# Side-chain swaps in a nanobody against a Bacillus Atg14 domain-containing protein

The target is an Atg14 domain-containing protein from Bacillus, possibly a single domain of it. The modelled binding site spans a helical surface and neighbouring strands and loops. All structures and outcomes described here are computed rather than measured.

Target sequence: MIDVHCDSCSNPFYIRLQEQSHVKGVIETFFVCPHCGKRTTAAVTNHEVRKKIDELKTLRLEIGRADSEKEIDILRLKVDKLKAEIDEKMTDLKQRYGKR

Starting nanobody sequence: QVQLVESGGGLAQAGGSLRLSCAASGRTFSIDAMAWFRQPPGKEREFVAAGSWFGGNTYYADSVKGRFTISRDNAKNTVYLQMNSLKPEDTAVYYCAASNDPLGPFRGGFDYWGQGTQVTVSS

Computed backbone of the complex, before any changes:
Amino acid sequence: MIDVHCDSCSNPFYIRLQEQSHVKGVIETFFVCPHCGKRTTAAVTNHEVRKKIDELKTLRLEIGRADSEKEIDILRLKVDKLKAEIDEKMTDLKQRYGKR
Amino acid sequence: QVQLVESGGGLAQAGGSLRLSCAASGRTFSIDAMAWFRQPPGKEREFVAAGSWFGGNTYYADSVKGRFTISRDNAKNTVYLQMNSLKPEDTAVYYCAASNDPLGPFRGGFDYWGQGTQVTVSS
């Protein structure tokens, strides 16, 4: 648990994550400074991104069970590509739905 | 199976700069966030900065905001801490940490830790 200071009022607090549903299956994860009410967006996902995160979990399990370096290398490349896709989509969603 | 190796520590003068690196090696497929912590002499370990591999999120402790910058190289599973305008109060052992969860810094902590690198800032 991180003890942080608010960007707006400088008071210390412990982060408590909350979720808000938006239109089109978009979910925003955020936290609020309990002293001044400043809201900070931690992440924004939609159905497609959440599906890709599930795919990523599956690939990670496959790597953990793989018996050869060739298979591991192929799976790592797939993981890297999937992580880049998730990053791109989450960045776009945060720009569209995130409020600071 | 995951190793975190810090480098770039050393001695600096007040007002100077240092750049720390933390390279993750081994089976790094699980890492979704990386962070820096520090332990000043005689004090508890404290948060410095964190970055997520997803969504471009970065977070800083107030004491370093505006002076330190966390950055990353996704291809190398490496995170950097650029430390500018160093103060004697920045003297500490700096630790790299990594999490299997992109929100790990906010939910429960870090799965992997480096051994630390000493930063000493003299006046």
């Amino acid at each position: 648990m991180i003890d942080v200071h608010c960007d707006s009022c400088s008071n210390p607090f412990y982060i408590r994550l909350q979720e808000q549903s938006h239109v089109k299956g978009v979910i925003e994860t955020f936290f609020v400074c309990p002293h001044c009410g400043k809201r900070t967006t931690a992440a924004v996902t939609n159905h497609e991104v959440r599906k890709k995160i599930d795919e990523l979990k599956t690939l990670r399990l496959e790597i953990g069970r793989a018996d050869s370096e060739k298979e591991i290398d192929i799976l790592r490349l797939k993981v890297d590509k999937l992580k880049a896709e998730i990053d791109e989509k989450m960045t776009d969603l945060k720009q569209r739905y995130g409020k600071r | 199976q995951v190793q975190l190796v810090e480098s770039g520590g050393g001695l600096a003068q007040a007002g100077g700069s240092l750049r720390l690196s933390c390279a993750a090696s081994g089976r790094t497929f699980s890492i979704d966030a990386m962070a820096w912590f520090r332990q000043p002499p005689g004090k508890e370990r404290e948060f410095v900065a964190a970055g997520s591999w997803f969504g471009g999120n970065t977070y800083y402790a107030d004491s370093v905001k505006g002076r330190f910058t966390i950055s990353r190289d996704n291809a190398k599973n490496t995170v950097y801490l650029q430390m500018n305008s160093l103060k004697p109060e920045d003297t500490a052992v700096y630790y790299c940490a990594a999490s299997n969860d992109p929100l790990g810094p906010f939910r429960g902590g870090f799965d992997y830790w480096g051994q630390g690198t000493q930063v000493t800032v003299s006046s």

Residues are numbered sequentially along each chain, not by an antibody scheme. In the starting model, the binder's first loop, CDR1, meets target Arg60, Ile63 and Lys83. CDR2 lies along the target helix from Lys83 to Lys94, and CDR3 covers target Ile15, Leu17, Phe31 and Ala42. Each candidate is built on the running best, initially this design, and compared with it.

## 1. Gly55 to Asp and Pro105 to Val

Binder Gly55, in CDR2, hydrogen-bonds through its backbone to target Asp87, while Pro105, in CDR3, grazes target Ile2. The binder bearing both swaps is predicted to stick less well than the starting design, which is retained. No reliable pose emerges. Repulsion between the new aspartate and target Asp87 is plausible, but either swap could be responsible.

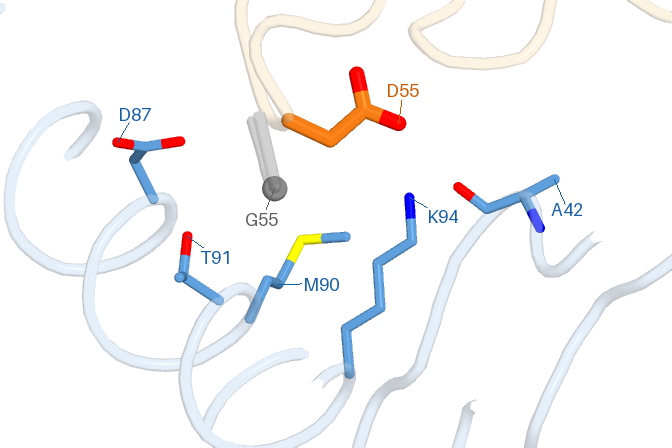
Gly55 to Asp near target Asp87, Met90 and Lys94, with the old residue gray, the new orange and the target's residues blue. Throughout, dashed lines are the polar contacts of just the one model drawn; the text counts only contacts that most of the models share.

## 2. Phe29 to Tyr and Leu103 to Thr

In CDR1, Phe29 rests against target Ile63 and makes a backbone hydrogen bond to target Arg60. In CDR3, Leu103 contacts target Leu17 and Ala42. In short, predicted binding is about unchanged, and neither swap is kept.

Tyrosine preserves the phenylalanine's contacts and also leans on target Arg60, whereas threonine only skims the surface. Gains elsewhere, including a salt bridge from binder Arg107 to target Glu19, may offset the lost packing.

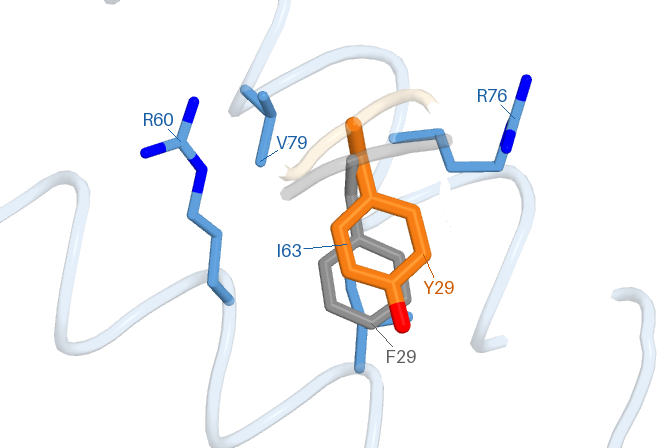
Phe29 to Tyr beside target Arg60, Ile63 and Arg76.

## 3. Gly108 to Pro

Binder Gly108, in CDR3, has only marginal contact with target Met1. Benchmarked against the running best, the proline variant ranks higher for predicted binding and is carried forward.

Proline makes no lasting contact itself, but binder Phe47, Pro102 and Phe106 gain packing against target Val4, Ile53 and Ile2, respectively. Since proline restricts the backbone, it may hold the loop in a shape that seats other residues better.

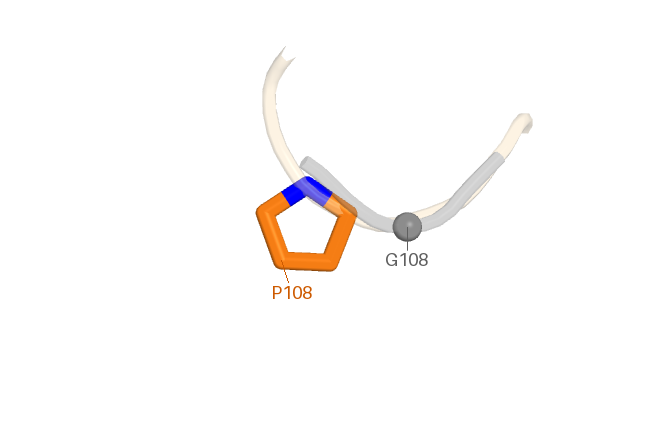
Gly108 to Pro, with no target residue near enough to draw.

## 4. Gly55 to His

This swap puts a ring at the binder position whose backbone bonds to target Asp87. The histidine-bearing binder is expected to hold the target more weakly than the running best and is set aside. Its placement is uncertain. The position may lack room for a side chain, or need a backbone shape that glycine adopts most easily.

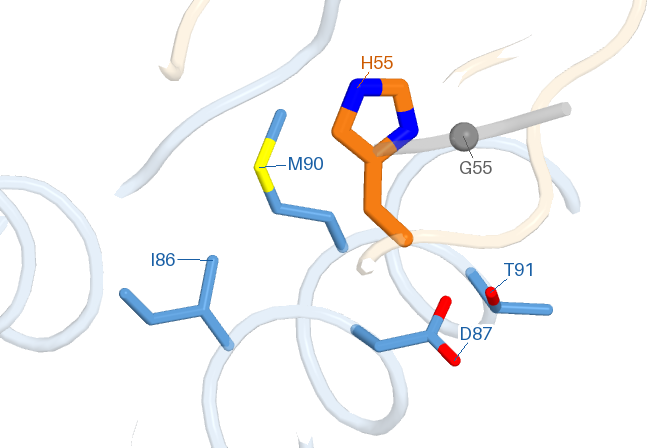
Gly55 to His near target Asp87, Met90 and Thr91.

## 5. Phe54 to Leu

Binder Phe54, in CDR2, lies against target Lys83, Ile86, Asp87 and Met90. The computed verdict on leucine is likely worse binding, so phenylalanine stays.

Leucine still reaches target Lys83 and Ile86 but loses Asp87 and Met90. CDR1 rearranges its hydrogen bonds, and CDR3 loses some packing. Hydrophobicity alone seems insufficient, perhaps because a broad ring covers more of the helix.

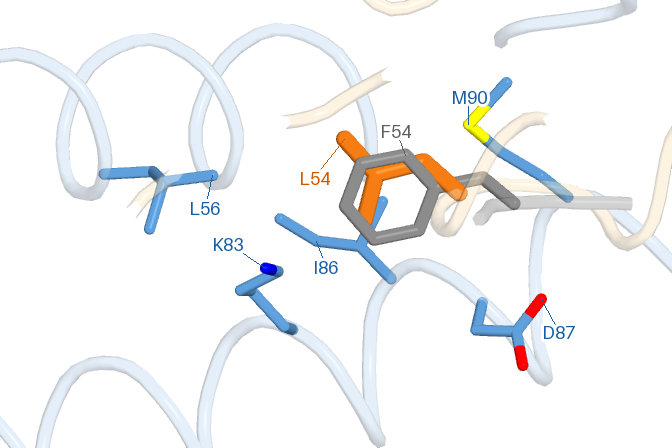
Phe54 to Leu among target Lys83, Ile86, Asp87 and Met90.

## 6. Phe29 to Ala

Binder Phe29 now touches target Ile63 and Arg76, with its backbone still bonded to Arg60. Against the running best, the alanine variant ranks lower for predicted binding and is dropped. The model settles on no dependable pose. Alanine presumably removes the ring's packing without supplying any interaction in return.

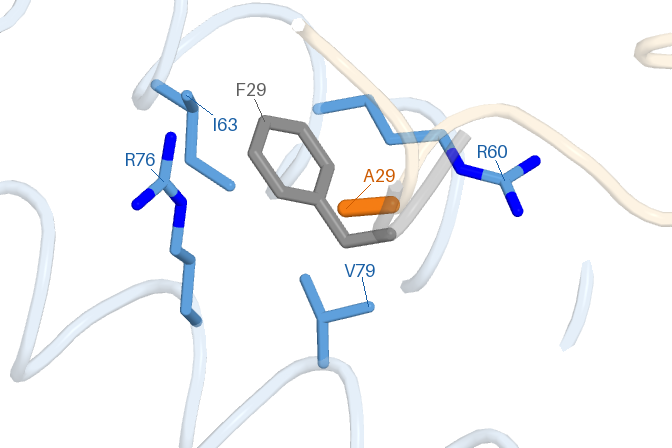
Phe29 to Ala beside target Arg60, Ile63 and Arg76.

## 7. Leu103 to Trp

In the running best, Leu103 of CDR3 sits against target Ile53. With tryptophan there, the binder is predicted to stick less well, and leucine is retained. The new contacts cannot be assigned with confidence, although the large indole may be hard to fit between loop and target.

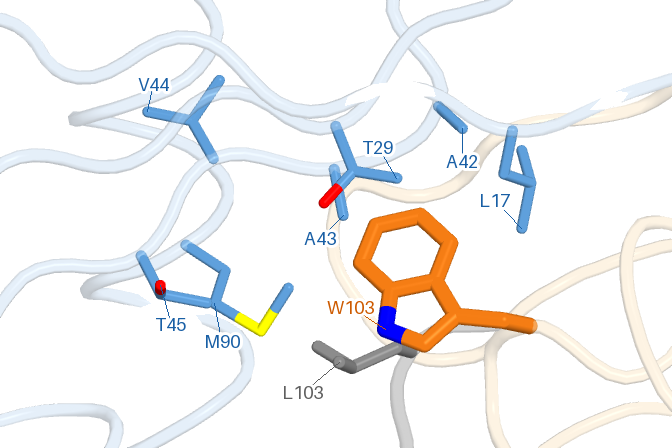
Leu103 to Trp, laid onto the earlier design's pose, near target Leu17, Thr29 and Ala42.

## 8. Gly26 to Arg and Phe106 to Leu

Gly26, in CDR1, brushes target Arg76, and Phe106, in CDR3, covers target Ile2, Ile15, Leu17 and Phe31. The prediction, briefly, is no real change in binding, and the running best stands.

Arginine finds no steady partner, while leucine keeps the ring's contacts except target Ile2. The pose shifts: binder Phe29 loses its contacts, but binder Arg27 gains a salt bridge to target Asp73. Leucine may be adequate for this hydrophobic patch, though the rearrangement could mask a cost.

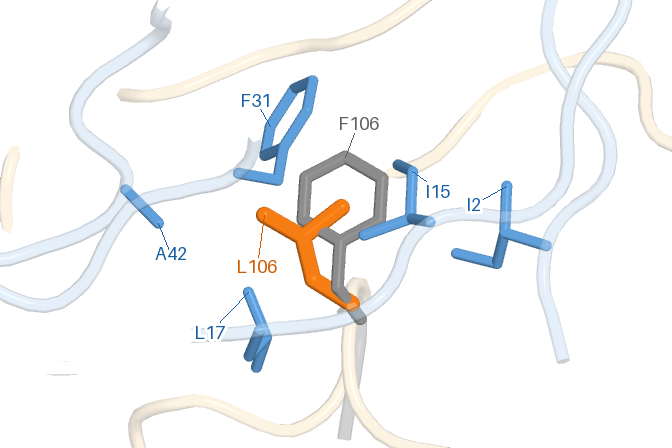
Phe106 to Leu among target Ile2, Ile15, Leu17 and Phe31.

## 9. Phe54 to Glu

Here a carboxylate replaces the binder ring that covers target Lys83, Ile86, Asp87 and Met90. Compared with the running best, this variant ranks far lower for predicted binding and is discarded. There is no trustworthy pose to inspect. Glutamate probably both forfeits the hydrophobic packing and brings negative charge close to target Asp87.

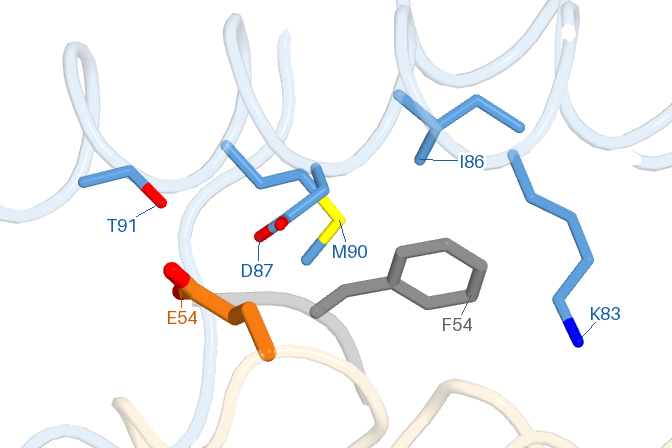
Phe54 to Glu, laid onto the earlier design's pose, near target Lys83, Asp87 and Met90.

## 10. Asn57 to Phe and Pro102 to Tyr

Asn57, in CDR2, touches and hydrogen-bonds to target Lys94, and Pro102, in CDR3, contacts target Ile53. The binder bearing both aromatic residues is predicted to stick better and becomes the running best.

Phe57 spreads across target Thr41, Ala42, Ala43, Met90 and Lys94, while Tyr102 meets target Ala43, Thr45, Ile53 and Met90. The rings appear to fill space between the target's strand and helices, which may outweigh the lost hydrogen bond. Binder Arg27 also gains a salt bridge to target Glu69. Neither swap can be credited separately.

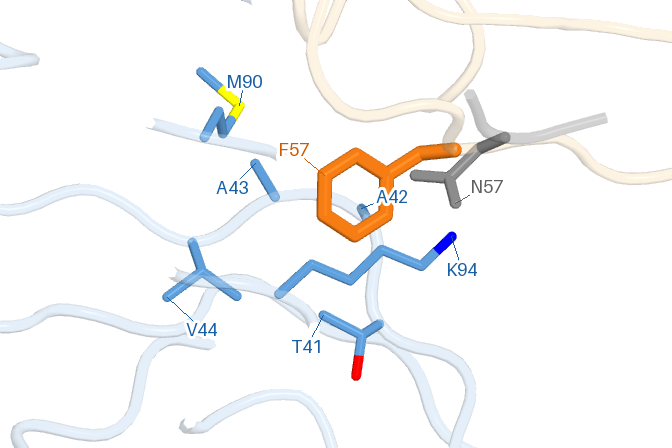
Asn57 to Phe near target Thr41, Ala42, Met90 and Lys94.

## 11. Gly55 to Glu

Binder Gly55 still makes its backbone hydrogen bond to target Asp87. For glutamate, the computed outlook is far worse binding, and glycine stays.

The backbone bond survives, and another forms to target Thr91, but the new side chain presses against target Asp87. Repulsion between the carboxylates probably adds to a general difficulty in replacing this glycine.

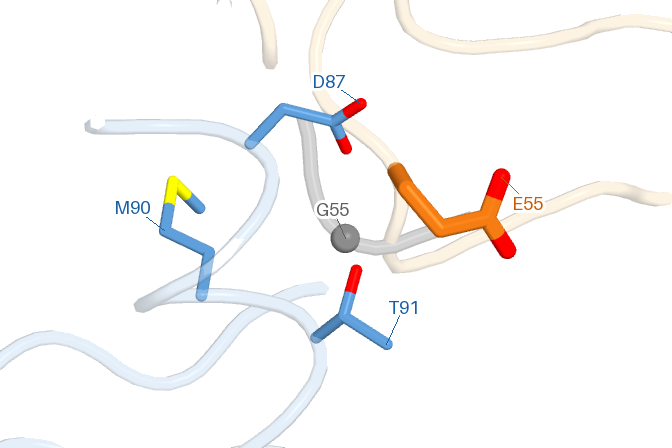
Gly55 to Glu beside target Asp87, Met90 and Thr91.

## 12. Phe54 to Asn and Tyr59 to Leu

Both swaps fall in CDR2. Phe54 covers the target helix around Ile86 and Met90, while Tyr59 contacts target Val4, Phe31 and Thr40 and hydrogen-bonds to the backbone of target His5. Set against the running best, the candidate ranks far lower for predicted binding and is not adopted.

Asparagine scarcely reaches target Asp87, and leucine holds no stable contact. The pose moves, and binder Gly55 loses its hydrogen bond. Removing both rings probably loosens the loop, though their shares cannot be separated.

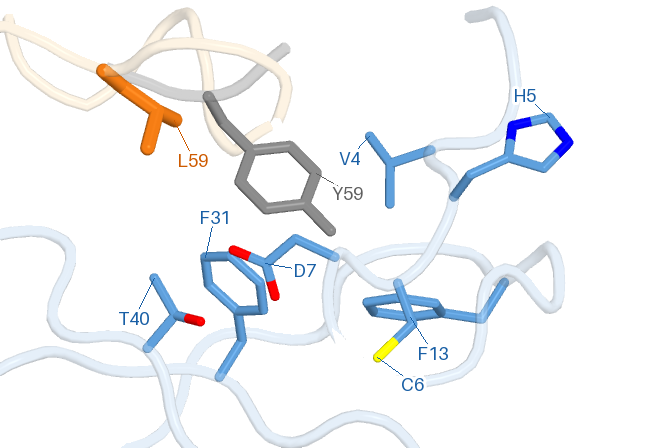
Tyr59 to Leu near target Val4, His5, Phe31 and Thr40.

## 13. Gly55 to Ser and Tyr59 to Phe

These swaps alter the binder residues that hydrogen-bond to target Asp87 and His5, respectively. The resulting binder is expected to stick far less well than the running best, so neither is kept.

Both bonds disappear. Serine only grazes target Ala42 and Lys94, and phenylalanine, lacking the hydroxyl, retains just target Val4. Either lost bond could matter, suggesting that CDR2 depends on precise polar geometry.

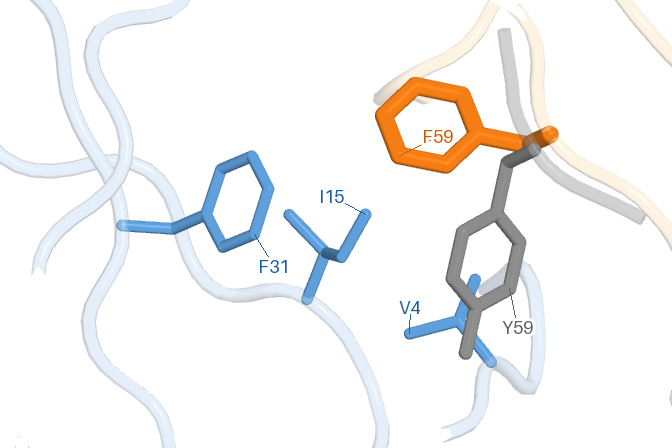
Tyr59 to Phe, with the old binder laid onto the new pose, near target Val4, Ile15 and Phe31.

## 14. Ile31 to Tyr and Phe54 to Lys

Ile31, in CDR1, bonds through its backbone to target Lys83, on the helix that binder Phe54 covers. The short version is a prediction of far worse binding, and the running best is unchanged. No convincing pose is found. Losing the ring at 54 fits the earlier results, and lysine may repel target Lys83, but the tyrosine could also contribute.

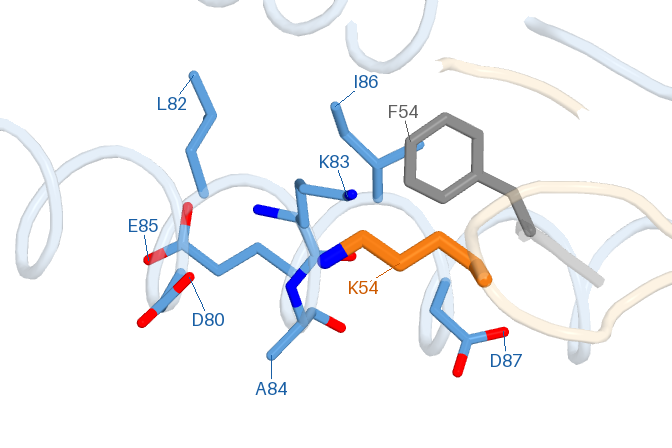
Phe54 to Lys, laid onto the earlier design's pose, near target Lys83, Ile86 and Asp87.

## 15. Phe57 to Trp and Phe106 to Ile

Binder Phe57 bridges the target strand around Ala42 and the helix bearing Met90 and Lys94. Binder Phe106 covers target Ile15, Leu17, Phe31 and Ala42. Relative to the running best, this candidate ranks far lower for computed binding and is dropped.

Tryptophan keeps only target Ala42, isoleucine loses target Phe31, and binder Leu103 comes away from target Leu17 and Thr29. Both replacements are hydrophobic, so a mismatch in shape at one or both sites is the likelier cause.

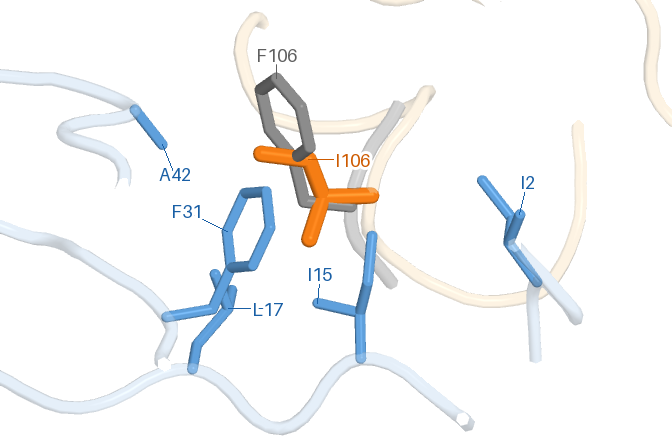
Phe106 to Ile among target Ile15, Leu17, Phe31 and Ala42.

## 16. Tyr102 to Asn

Tyr102, in CDR3, nestles against target Ala43, Thr45, Ile53 and Met90. The binder bearing asparagine is predicted to hold on less well than the running best, and tyrosine remains. The smaller, polar side chain makes only glancing contact with target Met90. Because this swap stands alone, it supports a contribution from the tyrosine's packing.

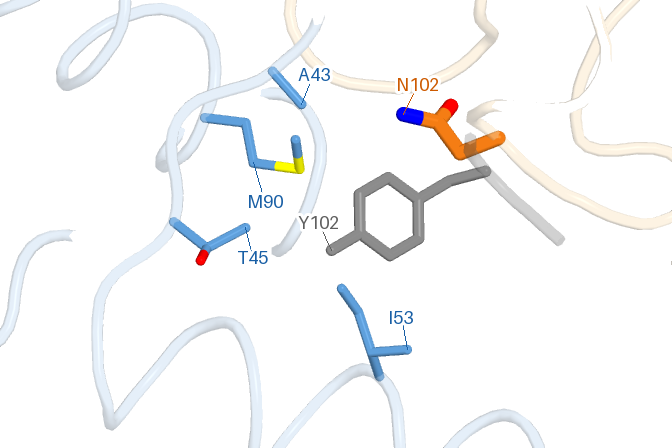
Tyr102 to Asn near target Ala43, Thr45, Ile53 and Met90.

## 17. Phe29 to Asp

In the current model, Phe29 of CDR1 merely brushes target Arg76. The computed verdict on aspartate is likely better binding, and the swap is kept.

Asp29 forms a salt bridge with target Arg76, contacts Ile63 and restores the backbone bond to Arg60. Binder Arg27 leaves target Glu69 and Ile72 for the same patch. Unlike alanine, aspartate offers a complementary charge in exchange for the ring, which may explain the difference, although the two were tested in different backgrounds.

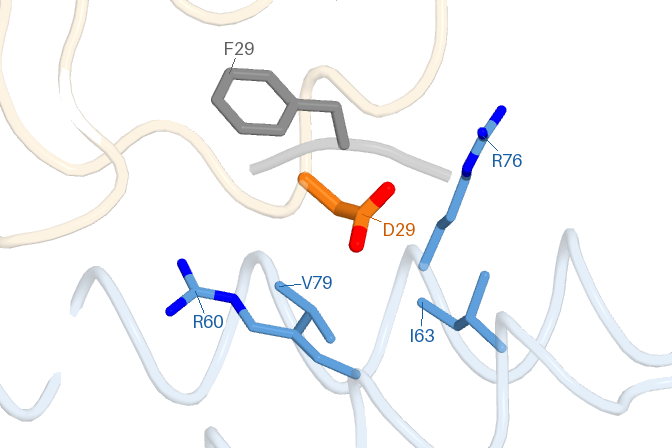
Phe29 to Asp beside target Arg60, Ile63 and Arg76.

## The final design and what the target favours

Candidate 17 is the overall best. It carries Phe29 to Asp, Asn57 to Phe, Pro102 to Tyr and Gly108 to Pro, ranks far above the start for predicted binding, and has a confidently modelled interface.

Final sequence: QVQLVESGGGLAQAGGSLRLSCAASGRTDSIDAMAWFRQPPGKEREFVAAGSWFGGFTYYADSVKGRFTISRDNAKNTVYLQMNSLKPEDTAVYYCAASNDYLGPFRPGFDYWGQGTQVTVSS

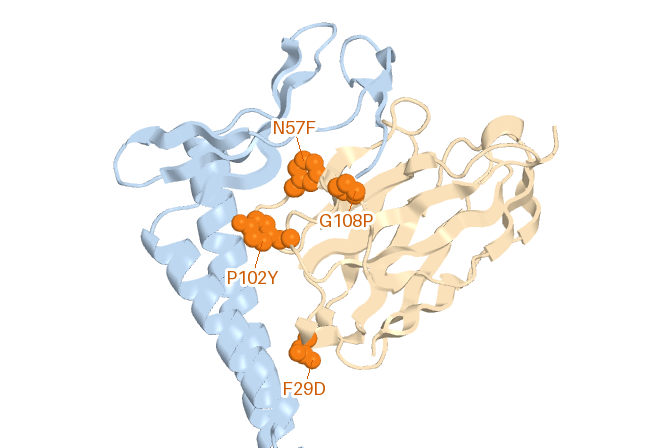
The final complex, with the target pale blue, the binder pale orange and side chains that differ from the start as orange spheres.

The predictions favour a CDR2 with phenylalanine at 54 against the target helix, glycine at 55 beside target Asp87 and, on evidence from paired swaps, tyrosine at 59 bonded to target His5. In CDR3 they favour tyrosine at 102 against target Ile53 and Met90, phenylalanine or perhaps leucine at 106, and proline at 108, probably for loop shape. Phenylalanine at 57 is less certain, since it arrives together with Tyr102 and is not among the final model's contacts.

Complementary charges surround this packing. Binder Asp29 pairs with target Arg76, while the unchanged binder Asp32 pairs with target Arg60 and Lys83, binder Lys65 with target Asp7, and binder Arg72 with target Asp87.

The predictions disfavour replacing binder Gly55, particularly with glutamate, as well as non-aromatic residues at 54, alanine at 29, asparagine at 102 and tryptophan at 103. Overall, they favour well-fitted rings on the target's hydrophobic patches and opposite charges beside its charged side chains.